Designing a minibinder against a bacterial Fic protein

A loop tyrosine, next to a helix bearing lysines and small side chains, marked the binding site on the target, the bacterial protein Fic (filamentation induced by cAMP). All structures and binding outcomes described here came from computation and were not measured.

Target sequence: MHKARVWECANRYRINERQRLVLNRMLDDFQGYMNNAKYATIAKCSGDTALRDIRSLLEWGLFIQNAGGGRSTSYRLAMAKELGEETR

Starting binder sequence: MTPEERAAFLKEATFDIMEAALKFVQSKFGAMGEEMEVVLDDYLEKIQAAMDAGEYLKALNLAIELMEELEKIEKKYQ

Folding the sequences together gives this model.
């Protein structure tokens, strides 16, 4: 199950409360892409805090940066397959 | 109400509206949802900048304006 794989990965890396809140939201009823402003909105934090949190999630493989095609950076939650296949 | 309490109230109200706008946009699909997403991204960036600058009344007014623009888009597709 995707939720179980996400939480297994998240528990390995000692995510903070903001990251847990955002991951919960993205696994529950979130559609579309994530970006710094949406992260900050959900976590009720500054843009700098959001950026730092997102960098960690990218490093840990929980977030995947979408391919650039515009002016804004966006992310998605890694799929269960990506959480298993990107650990080489 | 102290200036600190007023600032906290305005910040909380602004975040509440931003959250509501995000949930509203995420409930929409197709061309309408795509158009709303563009407006949402633009406004959230502006609201965050105002919040970071300590301009909390400006941020709140922008958040209210965001909801108005999303409603206009919704009516456009009805």
């Amino acid at each position: 199950m995707h939720k179980a794989r996400v939480w297994e990965c998240a528990n390995r890396y000692r995510i903070n409360e903001r990251q847990r809140l955002v991951l919960n939201r993205m696994l529950d009823d979130f559609q579309g892409y994530m970006n710094n402003a949406k992260y900050a909105t959900i976590a009720k934090c500054s843009g700098d805090t959001a950026l730092r949190d997102i960098r960690s999630l990218l490093e840990w493989g929980l977030f995947i940066q979408n391919a650039g095609g515009g002016r804004s950076t966006s992310y998605r939650l890694a799929m269960a397959k990506e959480l298993g296949e990107e650990t080489r | 109400m102290t200036p600190e309490e007023r600032a906290a109230f305005l910040k909380e109200a602004t975040f509440d509206i931003m959250e509501a706008a995000l949930k509203f946009v995420q409930s929409k699909f197709g061309a309408m949802g795509e158009e709303m997403e563009v407006v949402l991204d633009d406004y959230l960036e502006k609201i965050q900048a105002a919040m970071d600058a300590g301009e909390y009344l400006k941020a709140l007014n922008l958040a209210i304006e965001l909801m108005e623009e999303l409603e206009k888009i919704e009516k456009k597709y009805q």

The 78-residue binder faced the target with two helices. Each trial made one substitution in the binder and compared it with the reference, the best design up to that point.

Trial 1. Changing aspartate 41 to glutamine, in the second helix, made predicted affinity fall sharply. The aspartate had hydrogen-bonded to the target's Tyr33 and Asn35, whereas glutamine reached only Asn35. The binder's Glu37 also stopped packing against Tyr33, suggesting that the short carboxylate helped organize this patch.

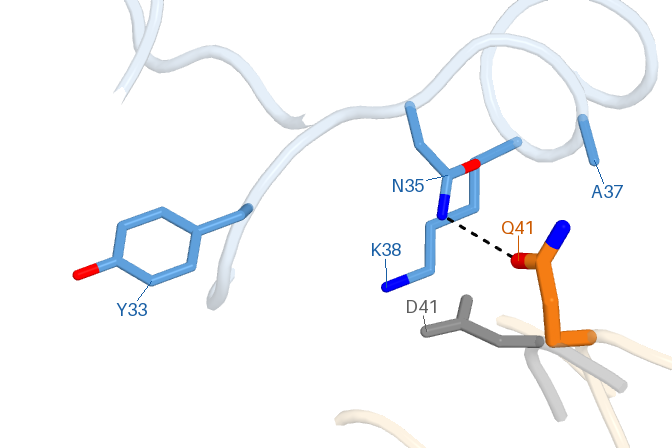
Aspartate 41 to glutamine, with the old side chain in gray, the new one in orange and target Tyr33, Asn35, Ala37 and Lys38 in blue. Only one of the repeated predictions is pictured each time, with dashes for its possible hydrogen bonds; the text follows the consensus of the predictions, so the two can differ.

Trial 2. With leucine 22 changed to serine, in the first helix, predicted binding was greatly reduced. Leucine had rested against the target's Lys38 and Ile42, and the variant could not be placed reliably on the target. A small polar group probably could not replace that hydrophobic surface.

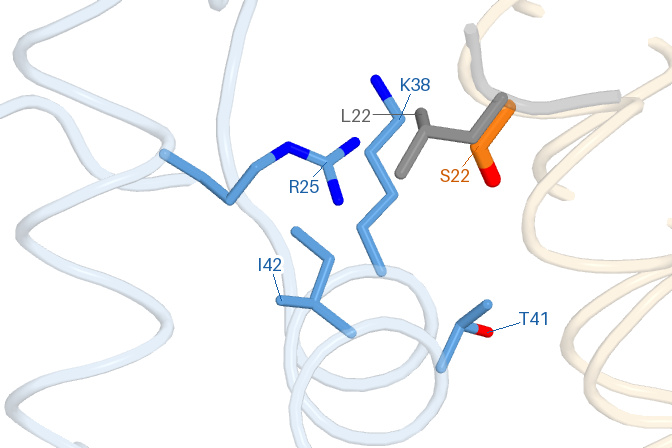
Leucine 22 to serine, with target Arg25, Lys38, Thr41 and Ile42.

Trial 3. Substituting leucine 22 to aspartate sent computed binding far down. The position of the binder was again uncertain. Although the target's Lys38 offered a positive charge nearby, nonpolar packing against it and Ile42 seemed to matter more.

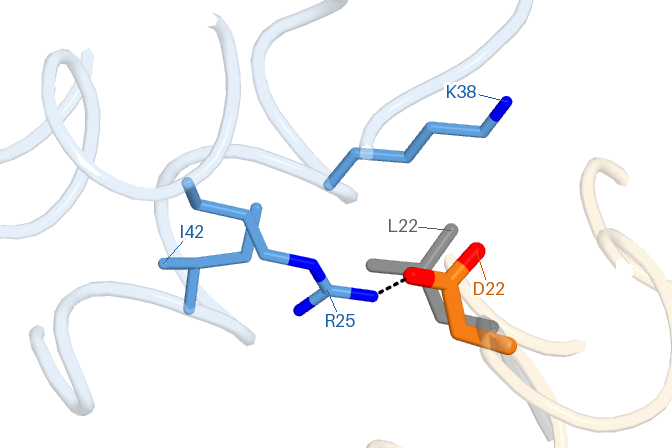
Leucine 22 to aspartate, with target Arg25, Lys38 and Ile42.

Trial 4. Changing glutamate 19 to aspartate, in the first helix, made predicted affinity rise sharply. Both acids formed a salt bridge with the target's Arg25. Elsewhere, the binder's Phe15 gained contact with target Cys45, and its Gln48 with target Gly47. The shorter side chain may have let the binder settle closer while keeping the charge pair. This design became the reference.

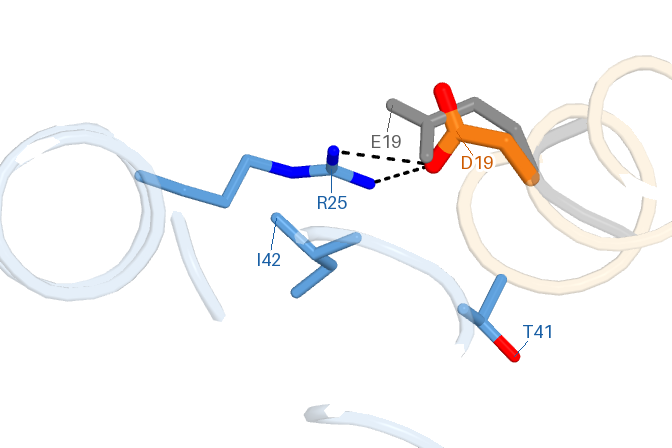
Glutamate 19 to aspartate, with target Arg25, Thr41 and Ile42.

Trial 5. The substitution of glutamate 45 to glutamine, in the second helix, left predicted binding essentially unchanged. Either side chain only grazed the target's Ala37, so the charge apparently contributed little. The reference kept its glutamate.

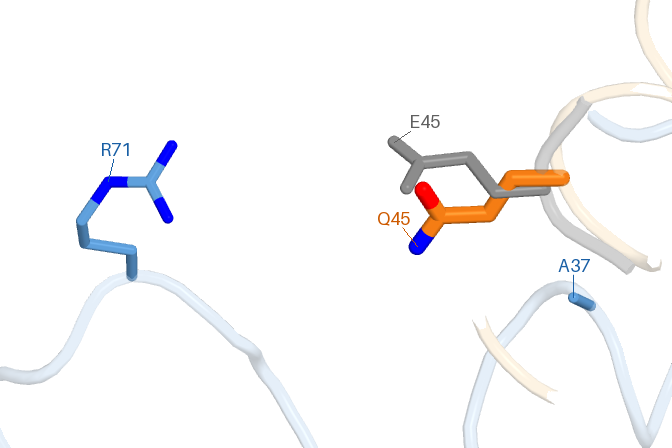
Glutamate 45 to glutamine, with target Ala37 and Arg71.

Trial 6. When leucine 44 was changed to isoleucine, in the second helix, predicted affinity was much lower. Leucine had lightly touched the target's Ala37, Lys38 and Thr41. Isoleucine packed against Ala37 alone, and the binder's Glu12 gained a salt bridge with target Lys44. These contacts did not explain the loss, though branching close to the backbone may have fitted poorly.

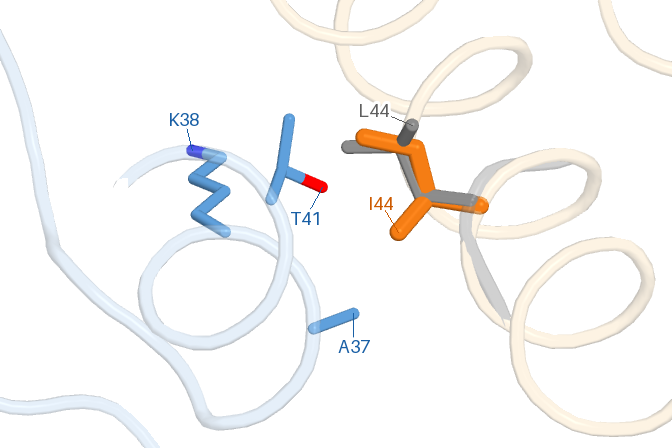
Leucine 44 to isoleucine, with target Ala37, Lys38 and Thr41.

Trial 7. Changing glutamate 37 to glutamine, in the second helix, reduced predicted binding. Glutamate had packed against and hydrogen-bonded to the target's Tyr33 while forming a salt bridge with Lys38. The neutral amide merely brushed Lys38, and the binder's Asp41 lost its packing on Tyr33. The charge probably held the side chain in place for its other contacts.

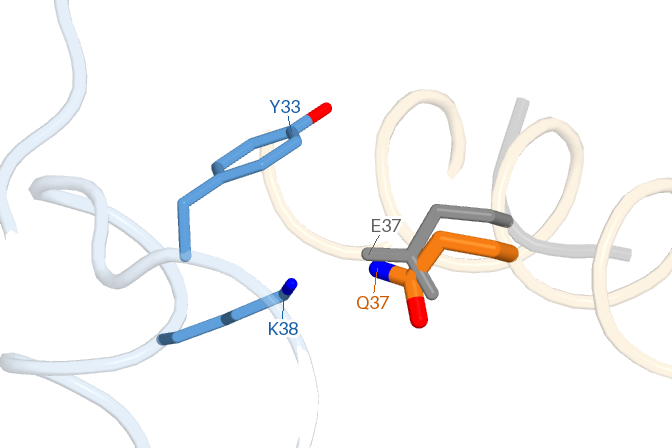
Glutamate 37 to glutamine, with target Tyr33 and Lys38.

Trial 8. With glutamine 48 changed to arginine, in the second helix, computed binding went down. Packing against the target's Gly47 gave way to glancing contact with Asn36 and Gly47. The binder's Leu44 now packed on target Ala37, but its Asp52 lost a hydrogen bond to the Gly47 backbone. A long, charged side chain seemed ill suited to this spot.

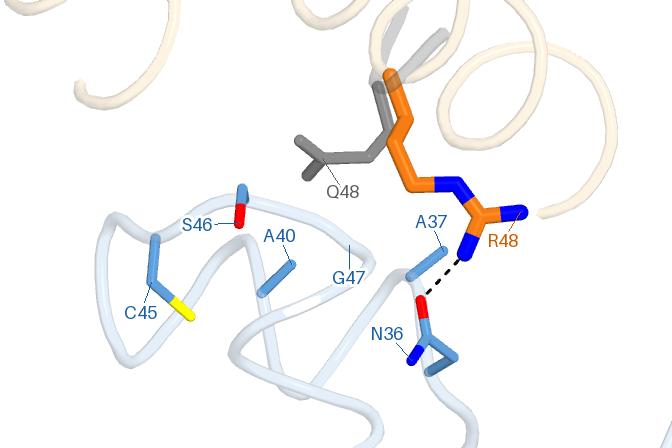
Glutamine 48 to arginine, with target Asn36, Ala37, Ala40, Cys45, Ser46 and Gly47.

Trial 9. On changing glutamate 37 to tyrosine, predicted affinity fell. The new side chain hydrogen-bonded to the backbone of the target's Gln31 but gave up Tyr33 and Lys38. The binder's Asp41 left Tyr33 and paired with Lys38, and its Gln48 came away from target Gly47. As with glutamine, removing the acid appeared to unsettle the contacts around Tyr33.

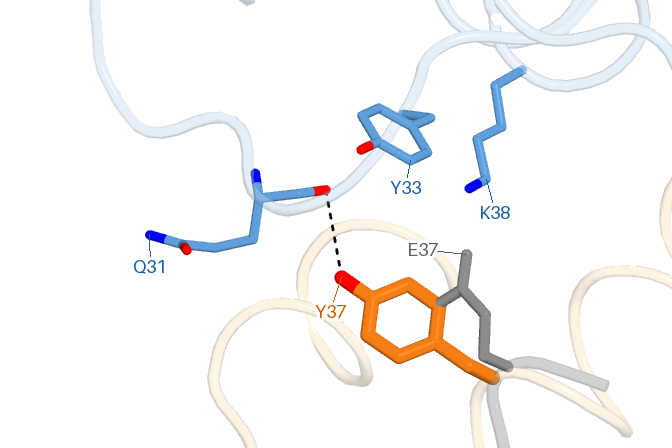
Glutamate 37 to tyrosine, with target Gln31, Tyr33 and Lys38.

Trial 10. Substituting phenylalanine 15 to valine, in the first helix, greatly reduced predicted binding. The ring had lain across the target's Thr41, Lys44 and Cys45, of which valine reached only Lys44. The binder also lost the salt bridge from Asp16 to Lys44 and the packing of Gln48 on target Gly47. Valine was hydrophobic but probably too small to span the patch.

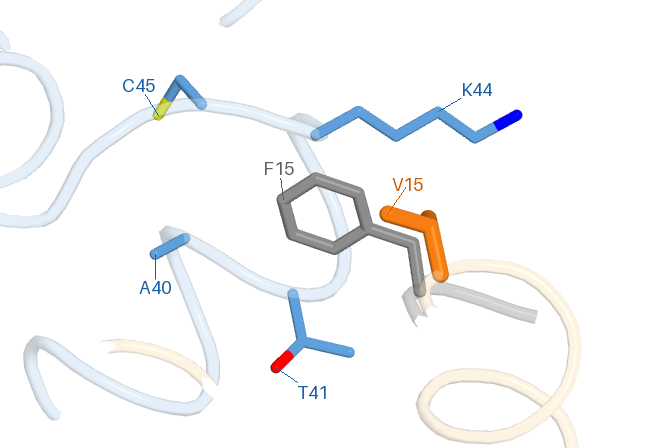
Phenylalanine 15 to valine, with target Ala40, Thr41, Lys44 and Cys45.

Trial 11. After glutamine 26 was changed to lysine, in the first helix, predicted affinity was far lower. Glutamine had packed against the target's Phe30 and Gln31 and hydrogen-bonded to the Gln31 backbone. Lysine lay against Asp29 and Gln31 without that bond, and the binder's Phe15 lost target Cys45. New contacts from binder Leu22 to target Thr41 and binder Asp41 to target Lys38 apparently could not make up for the amide's fit to the loop.

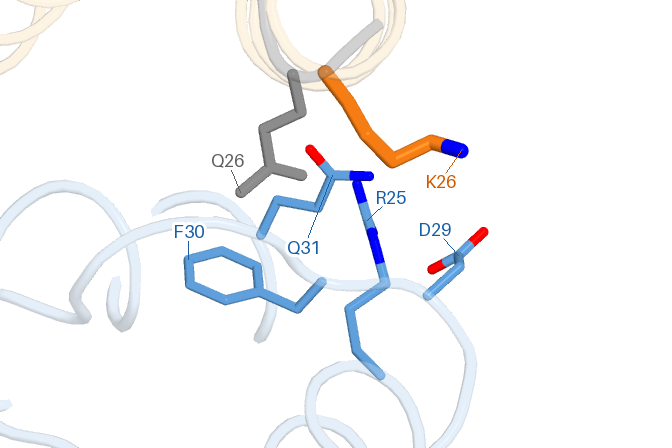
Glutamine 26 to lysine, with target Arg25, Asp29, Phe30 and Gln31.

Trial 12. Changing leucine 44 to arginine drove computed binding steeply down. Leucine's light contacts with the target's Ala37, Lys38 and Thr41 gave way to a complex with no dependable arrangement. Bulk and positive charge beside Lys38 were plausible causes. Together with isoleucine, this suggested a space sensitive to side-chain shape.

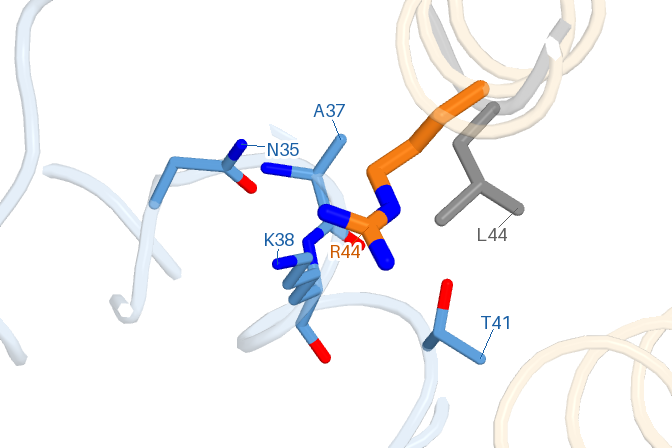
Leucine 44 to arginine, overlaid on the earlier design's pose, with target Asn35, Ala37, Lys38 and Thr41.

Trial 13. With phenylalanine 15 changed to histidine, predicted affinity fell a long way. Histidine kept contact with the target's Lys44 but not with Thr41 or Cys45, and the binder's Asp16 lost its salt bridge. A smaller, more polar ring seemed no replacement for the phenyl group.

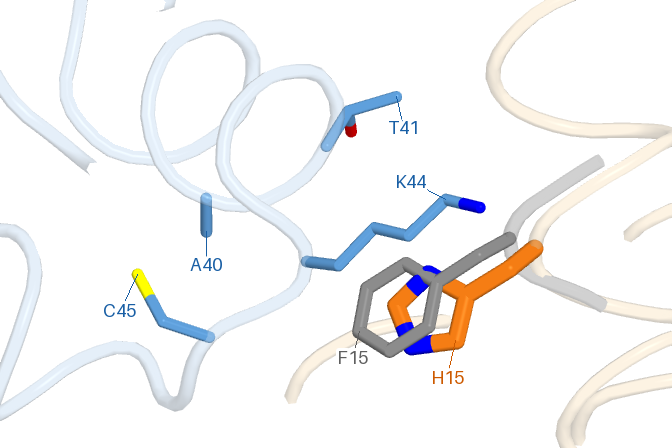
Phenylalanine 15 to histidine, with target Ala40, Thr41, Lys44 and Cys45.

Trial 14. The change of phenylalanine 15 to arginine reduced predicted binding, though less than valine or histidine had. Arginine likewise packed only on the target's Lys44, and the Asp16 salt bridge broke. The binder's Met18 left target Thr41, and its Asp41 traded the hydrogen bond to target Tyr33 for a salt bridge with Lys38. The contacts did not clearly explain the milder loss, but every replacement pointed to a need for a broad nonpolar face.

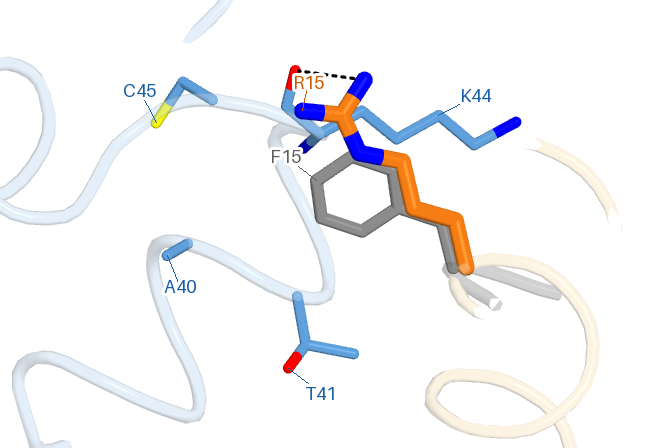
Phenylalanine 15 to arginine, with target Ala40, Thr41, Lys44 and Cys45.

Trial 15. When glutamine 48 was changed to valine, predicted binding improved. The side chain's packing shifted from the target's Gly47 to Ala37. A compact hydrophobic group probably suited the alanine's methyl better than the longer, polar glutamine or arginine did. This design became the reference.

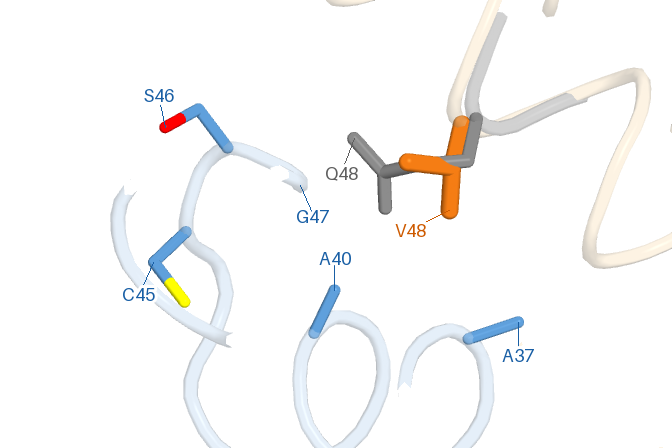
Glutamine 48 to valine, with target Ala37, Ala40, Cys45, Ser46 and Gly47.

Trial 16. Changing aspartate 52 to serine, in the second helix, left predicted affinity about the same. Aspartate had packed against the target's Ser46 and hydrogen-bonded to the Gly47 backbone, while serine only skimmed Gly47. These contacts at the edge of the site apparently added little. The reference kept its aspartate.

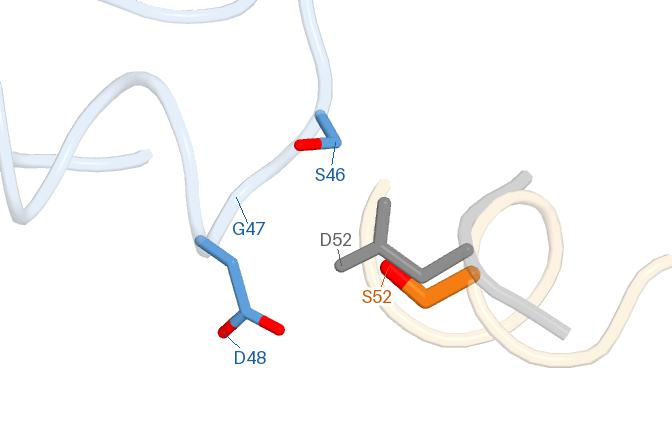
Aspartate 52 to serine, with target Ser46, Gly47 and Asp48.

The best design overall came from trial 15 and carried glutamate 19 to aspartate and glutamine 48 to valine. Its predicted affinity was much higher than that of the starting binder, and its interface was modelled with confidence.

Final binder sequence: MTPEERAAFLKEATFDIMDAALKFVQSKFGAMGEEMEVVLDDYLEKIVAAMDAGEYLKALNLAIELMEELEKIEKKYQ

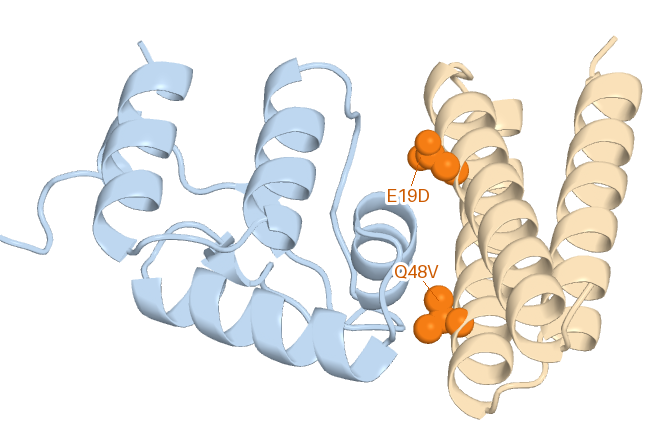
The whole final complex, with the target in pale blue, the binder in pale orange and the side chains that differ from the start as orange spheres.

For this target, the predictions favored a hydrophobic center: binder Phe15 across target Thr41, Lys44 and Cys45, binder Leu22 against target Lys38 and Ile42, binder Leu44 beside target Lys38, and a compact Val48 on target Ala37. Around it, they favored a short acid at binder position 19 for target Arg25, glutamine at 26 for the backbone of target Gln31, and binder Glu37 and Asp41 to engage target Tyr33, Asn35 and Lys38. Binder positions 45 and 52 tolerated the neutral replacements tried. The predictions argued against smaller or polar residues at binder positions 15 and 22, isoleucine at 44, loss of the acids at 37 and 41, and positive side chains at 15, 26, 44 and 48.